# Mutating a nanobody against a Blastopirellula carboxypeptidase regulatory-like domain

The target is a carboxypeptidase regulatory-like domain-containing protein from Blastopirellula.

Target sequence: MLRMTMWSAIALAAIAAIGCGGRTEKIVPVSGTVFVDGEPMKAGVDGFITLAPPSGRPAIGKIDGSTGRFTLTTYEEGDGAVVGTHEVSVTVNAIGRGGNPASLIPEKYQDLSTSGLTAKVDGPTDSLKIELEGPLKTNVKSYDPRALGDDPGF

Starting nanobody (numbered sequentially, not by an antibody scheme): QVKLEESGGGLVQAGRSLRLSCAASEHFDFLFIMGWFRQAPGKERESVAVILLGDGSTSYADSVKGRFTISRDNAKKTLYLQMNSLKPEDTAVYYCAALSARSPSEYSWGQGTQVTVSS

Here is the predicted structure of the unmutated complex.
Amino acid sequence: MLRMTMWSAIALAAIAAIGCGGRTEKIVPVSGTVFVDGEPMKAGVDGFITLAPPSGRPAIGKIDGSTGRFTLTTYEEGDGAVVGTHEVSVTVNAIGRGGNPASLIPEKYQDLSTSGLTAKVDGPTDSLKIELEGPLKTNVKSYDPRALGDDPGF
Amino acid sequence: QVKLEESGGGLVQAGRSLRLSCAASEHFDFLFIMGWFRQAPGKERESVAVILLGDGSTSYADSVKGRFTISRDNAKKTLYLQMNSLKPEDTAVYYCAALSARSPSEYSWGQGTQVTVSS
């Protein structure tokens, strides 16, 4: 009988920690721009940016291919990212040879462990800057699998 | 991990049409690229048709251009391949593939659906 009450208390504590405590971290609205060599990343196709805190849920945003702008989501659309320092990854792909993805930016940026990118979130912002080194491949259309070698770069 | 489920394969006479469907477990706003690939017995898997989901641009293999059409329904999270004027050389297992924001360097694959075109 006493062990059942302790198990119930543990279950309530676990439920409270899981069900009610989903907002223990401070989440603030975050939007910004990805830059390549100092210019907004106008890749012509949409990309994705991830901000990963040391612990907890990453924020993800779609990067607008015409402006380089993004808005972050962690739990609910547009809610932003947790306060703190994040590792960052950025991806933007075209269709490459054989239908495979072809990155329009240096491939190291696609992986949190190789990107070398970080971002600090101190409070709400609409001007977060993510700065990459190029090249950005902007004159590449999605590869036609039948192409007779007319675009060997991708 | 996006999960993909193909349907619509079967046996069909040459010259006829077939439509393949691929149901995705994830909304297309989280996907970069989707496509159809095929593998005939003893051959390597090849791309058939792919679509870049951001702008809707498409790419087709020469052997299917003008006969096959890739399309999508975002609300149903479903990719389609309309296959017209089918030929015996179109006989293969057809796979749906997707590249997601969560796994941006590798396709996720469906189990495949058999298409057999008889003379």

All structures and effects on binding described here are computational predictions, not measurements.

## 1. Ile33Leu

When Ile33Leu is put into CDR1 of the binder, predicted affinity falls. Ile33 rests against target Ile95, whereas leucine only grazes target Gly99 and Pro101. The binder moves, taking its Phe32 away from target Gly47 and Thr91 and its Phe37 away from target Gly99. The two side chains are equal in size, so the position of the branch probably matters in this arrangement. The starting design is kept.

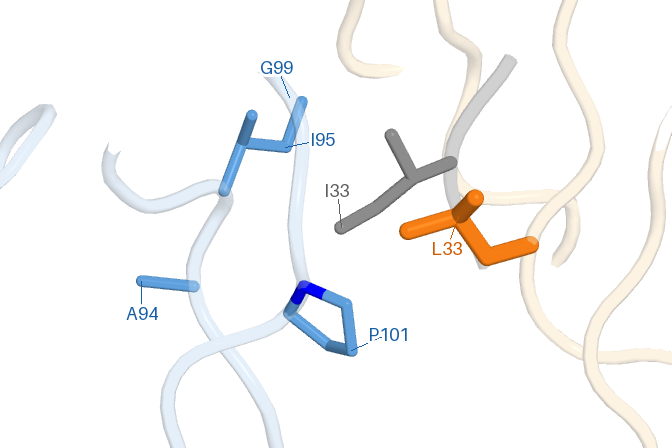
Ile33Leu, with the old side chain in gray, the new one in orange and target Ala94, Ile95, Gly99 and Pro101 in blue. In every panel, a dashed line is a polar contact in that particular model; the discussion ignores those that don't recur across predictions.

## 2. Val50Trp

The Val50Trp variant is predicted to bind much more weakly. Val50, in CDR2, makes a hydrophobic contact with target Ile95, but with tryptophan the complex cannot be modelled reliably. A plausible reason is that the indole is too bulky for a space that valine already fills. Val50 stays.

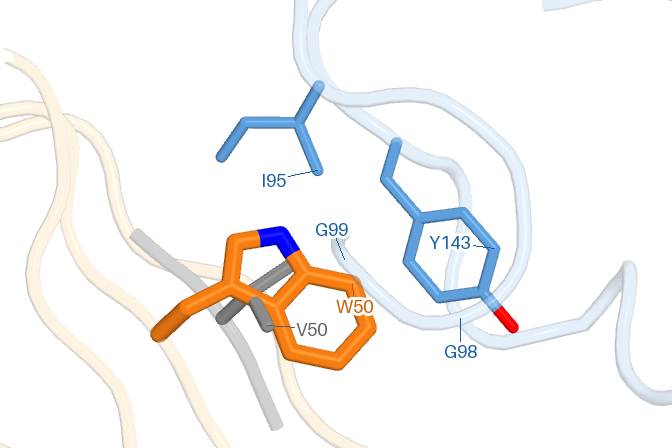
Val50Trp beside target Ile95, Gly98, Gly99 and Tyr143.

## 3. Ile51Trp and Gly54Asn

Ile51Trp and Gly54Asn together leave the nanobody a weaker predicted binder. Originally these CDR2 residues make only glancing contact, Ile51 with target Ile95 and Gly54 with target Asp46. The variant has no dependable placement on the target. Both mutations add bulk and could distort the loop, but their effects cannot be separated, and neither is kept.

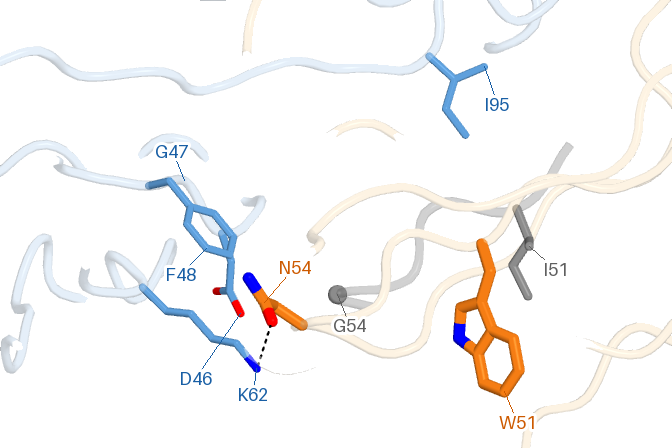
Ile51Trp and Gly54Asn with target Asp46, Gly47, Phe48, Lys62 and Ile95.

## 4. Leu52Phe

Introducing Leu52Phe into CDR2 decreases the computed affinity. Leu52 lies against target Val45 and Ile95, and with phenylalanine the binding mode becomes uncertain. Although those neighbours are hydrophobic, a larger, rigid ring may not fit between them. The starting design remains the best design so far.

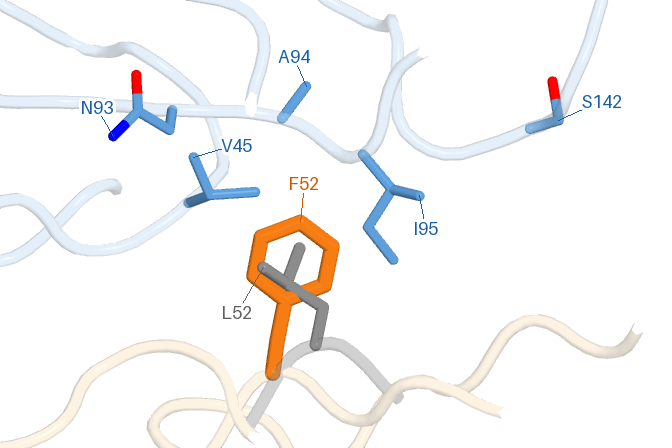
Leu52Phe near target Val45, Asn93, Ala94, Ile95 and Ser142.

## 5. Leu99Asn

With Leu99Asn in CDR3, predicted affinity drops sharply. Binder Leu99 covers target Asn93 and Pro101, and the asparagine variant yields no trustworthy complex. A proline ring offers a nonpolar surface, which leucine probably suits far better than an amide that needs hydrogen-bond partners. Leu99 is retained.

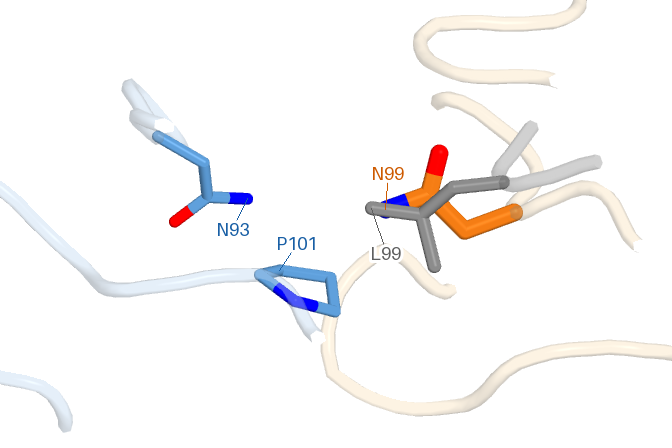
Leu99Asn with target Asn93 and Pro101.

## 6. Leu52Asn

The Leu52Asn variant is predicted to bind much more strongly. Asparagine gives up leucine's contact with target Val45, keeps the one with Ile95 and forms a hydrogen bond to the backbone of target Asn93. That residue lies in a strand, where an available backbone group can be satisfied by an amide but not by leucine or phenylalanine.

The surrounding interface also adjusts. Binder Gly54 forms a backbone-to-backbone hydrogen bond with target Asp46, binder Asp55 takes over the contact with Val45, and binder Phe32 reaches Asn93. The new hydrogen bonds appear to outweigh the contacts lost between binder Phe32, Phe37 and Pro104 and target Gly47, Gly99 and Thr91, respectively. This variant becomes the best design so far.

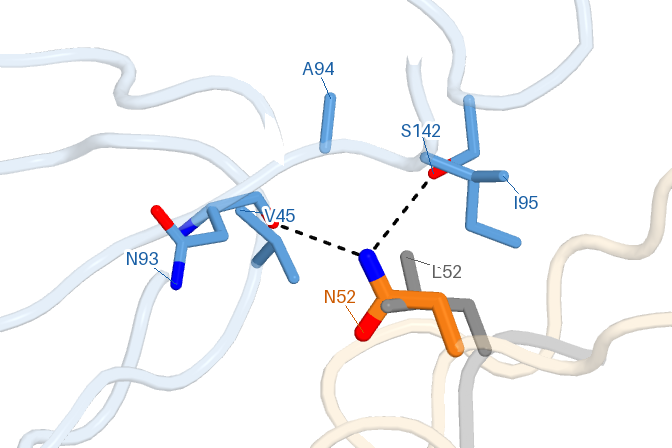
Leu52Asn among target Val45, Asn93, Ala94, Ile95 and Ser142.

## 7. Gly54Tyr

Gly54Tyr leaves the nanobody a far weaker predicted binder. Tyrosine leans against target Asp46 and Lys62, but the backbone hydrogen bond that glycine makes with Asp46 disappears. As the binder repositions, its Asn52 loses both target Asn93 and Ile95, and its Asp55 leaves target Val45.

In CDR3, Pro104 gains contact with target Thr91 and a backbone hydrogen bond to Asn93, and Tyr107 reaches target Pro101, yet these do not compensate. Having no side chain, glycine probably lets CDR2 approach closely enough to pair with the target backbone. Gly54 stays.

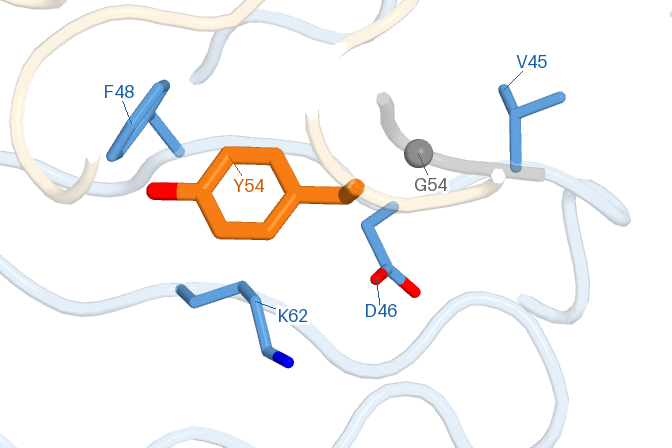
Gly54Tyr with target Val45, Asp46, Phe48 and Lys62.

## 8. Ile33Leu

Introducing Ile33Leu, this time into the design carrying Asn52, increases predicted affinity. Here Ile33 lies against target Pro101, and leucine keeps that partner, so the contacts alone do not explain the gain.

In round 1 the same mutation costs a contact with target Ile95 and moves the binder. With position 33 already facing Pro101, that cost seems no longer to apply, which shows how a mutation's effect can depend on the rest of the design. Leu33 is carried forward.

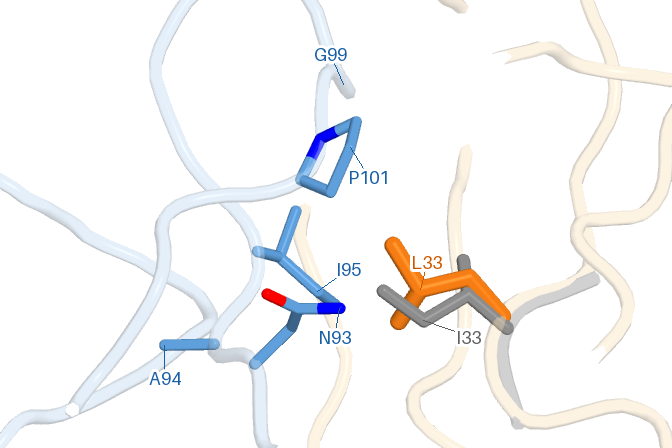
Ile33Leu near target Asn93, Ala94, Ile95, Gly99 and Pro101.

## 9. Asp29Phe

When Asp29Phe is put into CDR1, computed affinity falls steeply. Asp29 forms a salt bridge with target Lys62 in the starting design, although in the best design so far it only brushes Lys62 and Phe48. Phenylalanine settles against Lys62 and the binder is displaced. Its Tyr107 gains target Pro101, but its Gly54 loses the hydrogen bond to target Asp46 and its Asp55 leaves Val45.

The ring may pull CDR2 out of position while also removing a charge complementary to the lysine. Asp29 is kept.

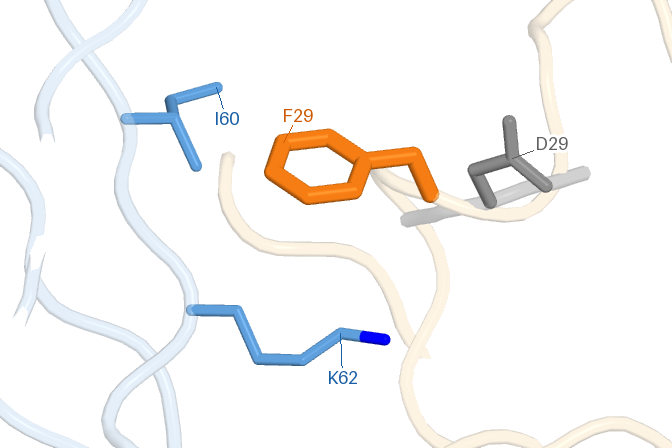
Asp29Phe beside target Ile60 and Lys62.

## 10. Leu31Ile

The Leu31Ile variant is predicted to bind about as well as the best design so far. Leu31, in CDR1, only skims target Phe48, and isoleucine has no consistent partner on the target. So marginal a contact probably contributes little. The mutation is not adopted.

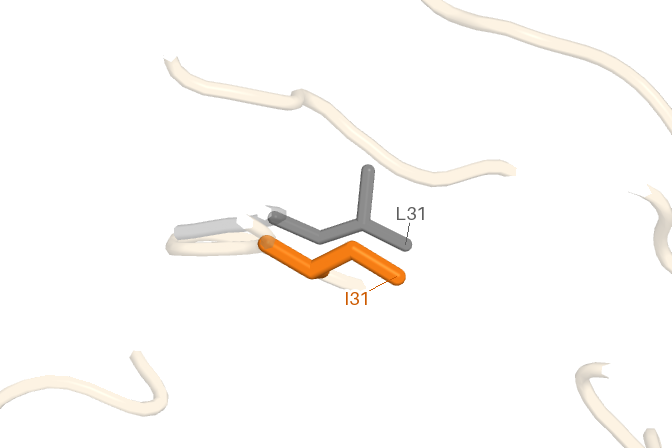
Leu31Ile, with no target residue close enough to be drawn.

## 11. Leu53Phe

Leu53Phe leaves the nanobody an about equally good binder in the prediction. Neither side chain at this CDR2 position makes lasting contact with the target, which may be why the extra bulk is tolerated. Elsewhere, binder Phe32 and Phe37 regain target Gly47 and Gly99, while binder Arg102 loses target Ile60. The best design so far is unchanged.

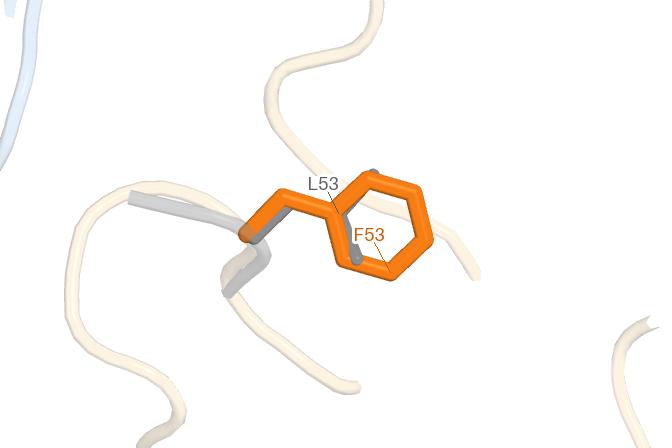
Leu53Phe, with no target residue near enough to appear.

## 12. Phe32Ser and Leu53Phe

Introducing Phe32Ser together with Leu53Phe increases predicted affinity. Binder Phe32, in CDR1, contacts target Phe48 and Asn93, whereas serine touches only Phe48. Phe53 again stays clear of the target. Binder Phe37 meets target Gly99, as in round 11, and binder Tyr107 gains target Pro101.

Because Leu53Phe alone makes little difference, the improvement probably comes from Phe32Ser, though serine is not tested without Phe53. A smaller side chain may let the neighbouring loops settle more closely onto the target. Both mutations are carried forward.

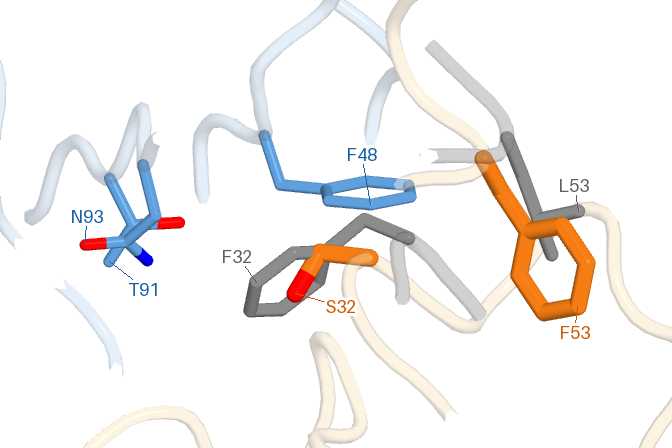
Phe32Ser and Leu53Phe with target Phe48, Thr91 and Asn93.

## 13. Gly54Pro and Asp55Phe

With Gly54Pro and Asp55Phe in CDR2, predicted affinity falls a long way. Beforehand, the Gly54 backbone hydrogen-bonds to target Asp46 and Asp55 lies against target Val45. Afterwards, no convincing complex emerges. Proline restricts the backbone and lacks an amide hydrogen, and phenylalanine adds bulk, so either could upset this turn. Neither is kept.

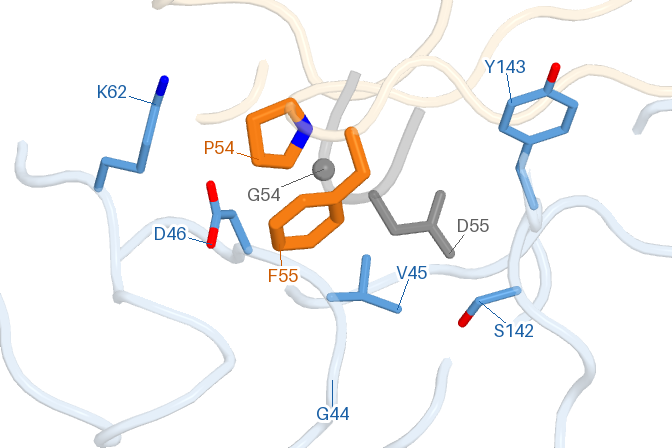
Gly54Pro and Asp55Phe, laid onto the earlier design's pose, with target Gly44, Val45, Asp46, Lys62, Ser142 and Tyr143.

## 14. Asn52Phe

The Asn52Phe variant is predicted to bind far more weakly. Asn52 hydrogen-bonds to the backbone of target Asn93 and touches Ile95, while the phenylalanine variant cannot be placed with any certainty. The ring has no group to make that bond and, as in round 4, may be too large. Asn52 stays.

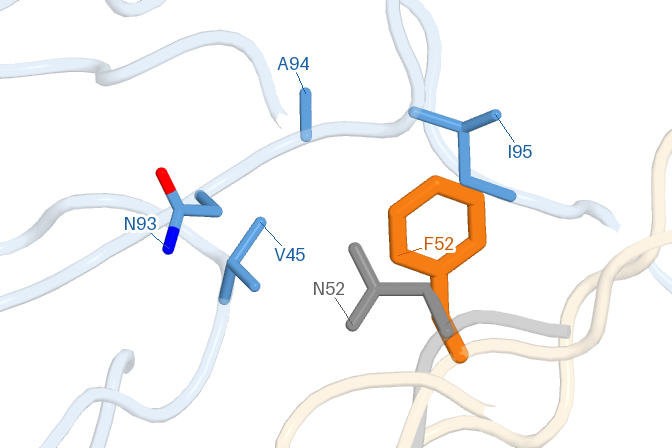
Asn52Phe, laid onto the earlier design's pose, with target Val45, Asn93, Ala94 and Ile95.

## 15. Asn52Leu

Asn52Leu, which restores the original residue, leaves the nanobody a much weaker predicted binder. Leucine nestles against target Val45, Ala94 and Ile95 but cannot hydrogen-bond to Asn93. The binder changes position, separating its Leu33 from target Pro101 and its Asp55 from target Val45. Mirroring round 6, this suggests that the backbone hydrogen bond is worth more here than added hydrophobic contact. The mutation is rejected.

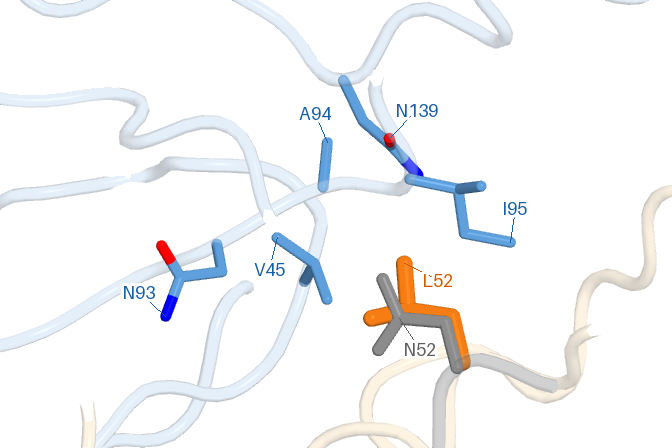
Asn52Leu with target Val45, Asn93, Ala94, Ile95 and Asn139.

## The final design and what the target favours

The best design overall comes from round 12 and carries Phe32Ser, Ile33Leu, Leu52Asn and Leu53Phe. Its interface is modelled with confidence, and it is predicted to bind far more strongly than the starting nanobody.

Final sequence: QVKLEESGGGLVQAGRSLRLSCAASEHFDFLSLMGWFRQAPGKERESVAVINFGDGSTSYADSVKGRFTISRDNAKKTLYLQMNSLKPEDTAVYYCAALSARSPSEYSWGQGTQVTVSS

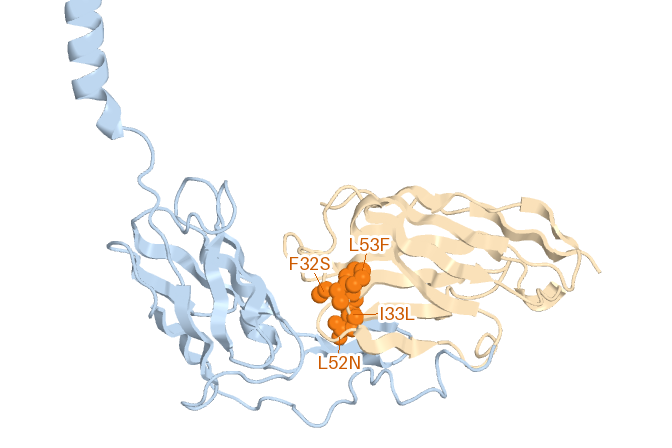
The whole final complex, with the target in pale blue, the binder in pale orange and the side chains that differ from the start as orange spheres.

The predictions favour a CDR2 that hydrogen-bonds to the target backbone, with asparagine at binder position 52 addressing target Asn93 and glycine at 54 pairing with target Asp46. Around these bonds they favour aliphatic side chains of moderate size: binder Val50 against target Ile95, and binder Leu33 and Leu99 against target Pro101. Leucine at 33 is preferred only in the design that already has Asn52.

In CDR1, the predictions support keeping Asp29, whose salt bridge to target Lys62 is present in the final model, and probably a small residue at 32 beside target Phe48. Binder positions 31 and 53 tolerate the hydrophobic swaps tried. Binder Phe37, Ser59, Ala101, Arg102, Pro104 and Tyr107 also meet the target but are never varied, so their preferences are unknown.

The predictions disfavour aromatic rings at binder positions 29, 50, 52 and 54, a polar amide at 99, and changes that trade the backbone hydrogen bonds of CDR2 for more side-chain contact.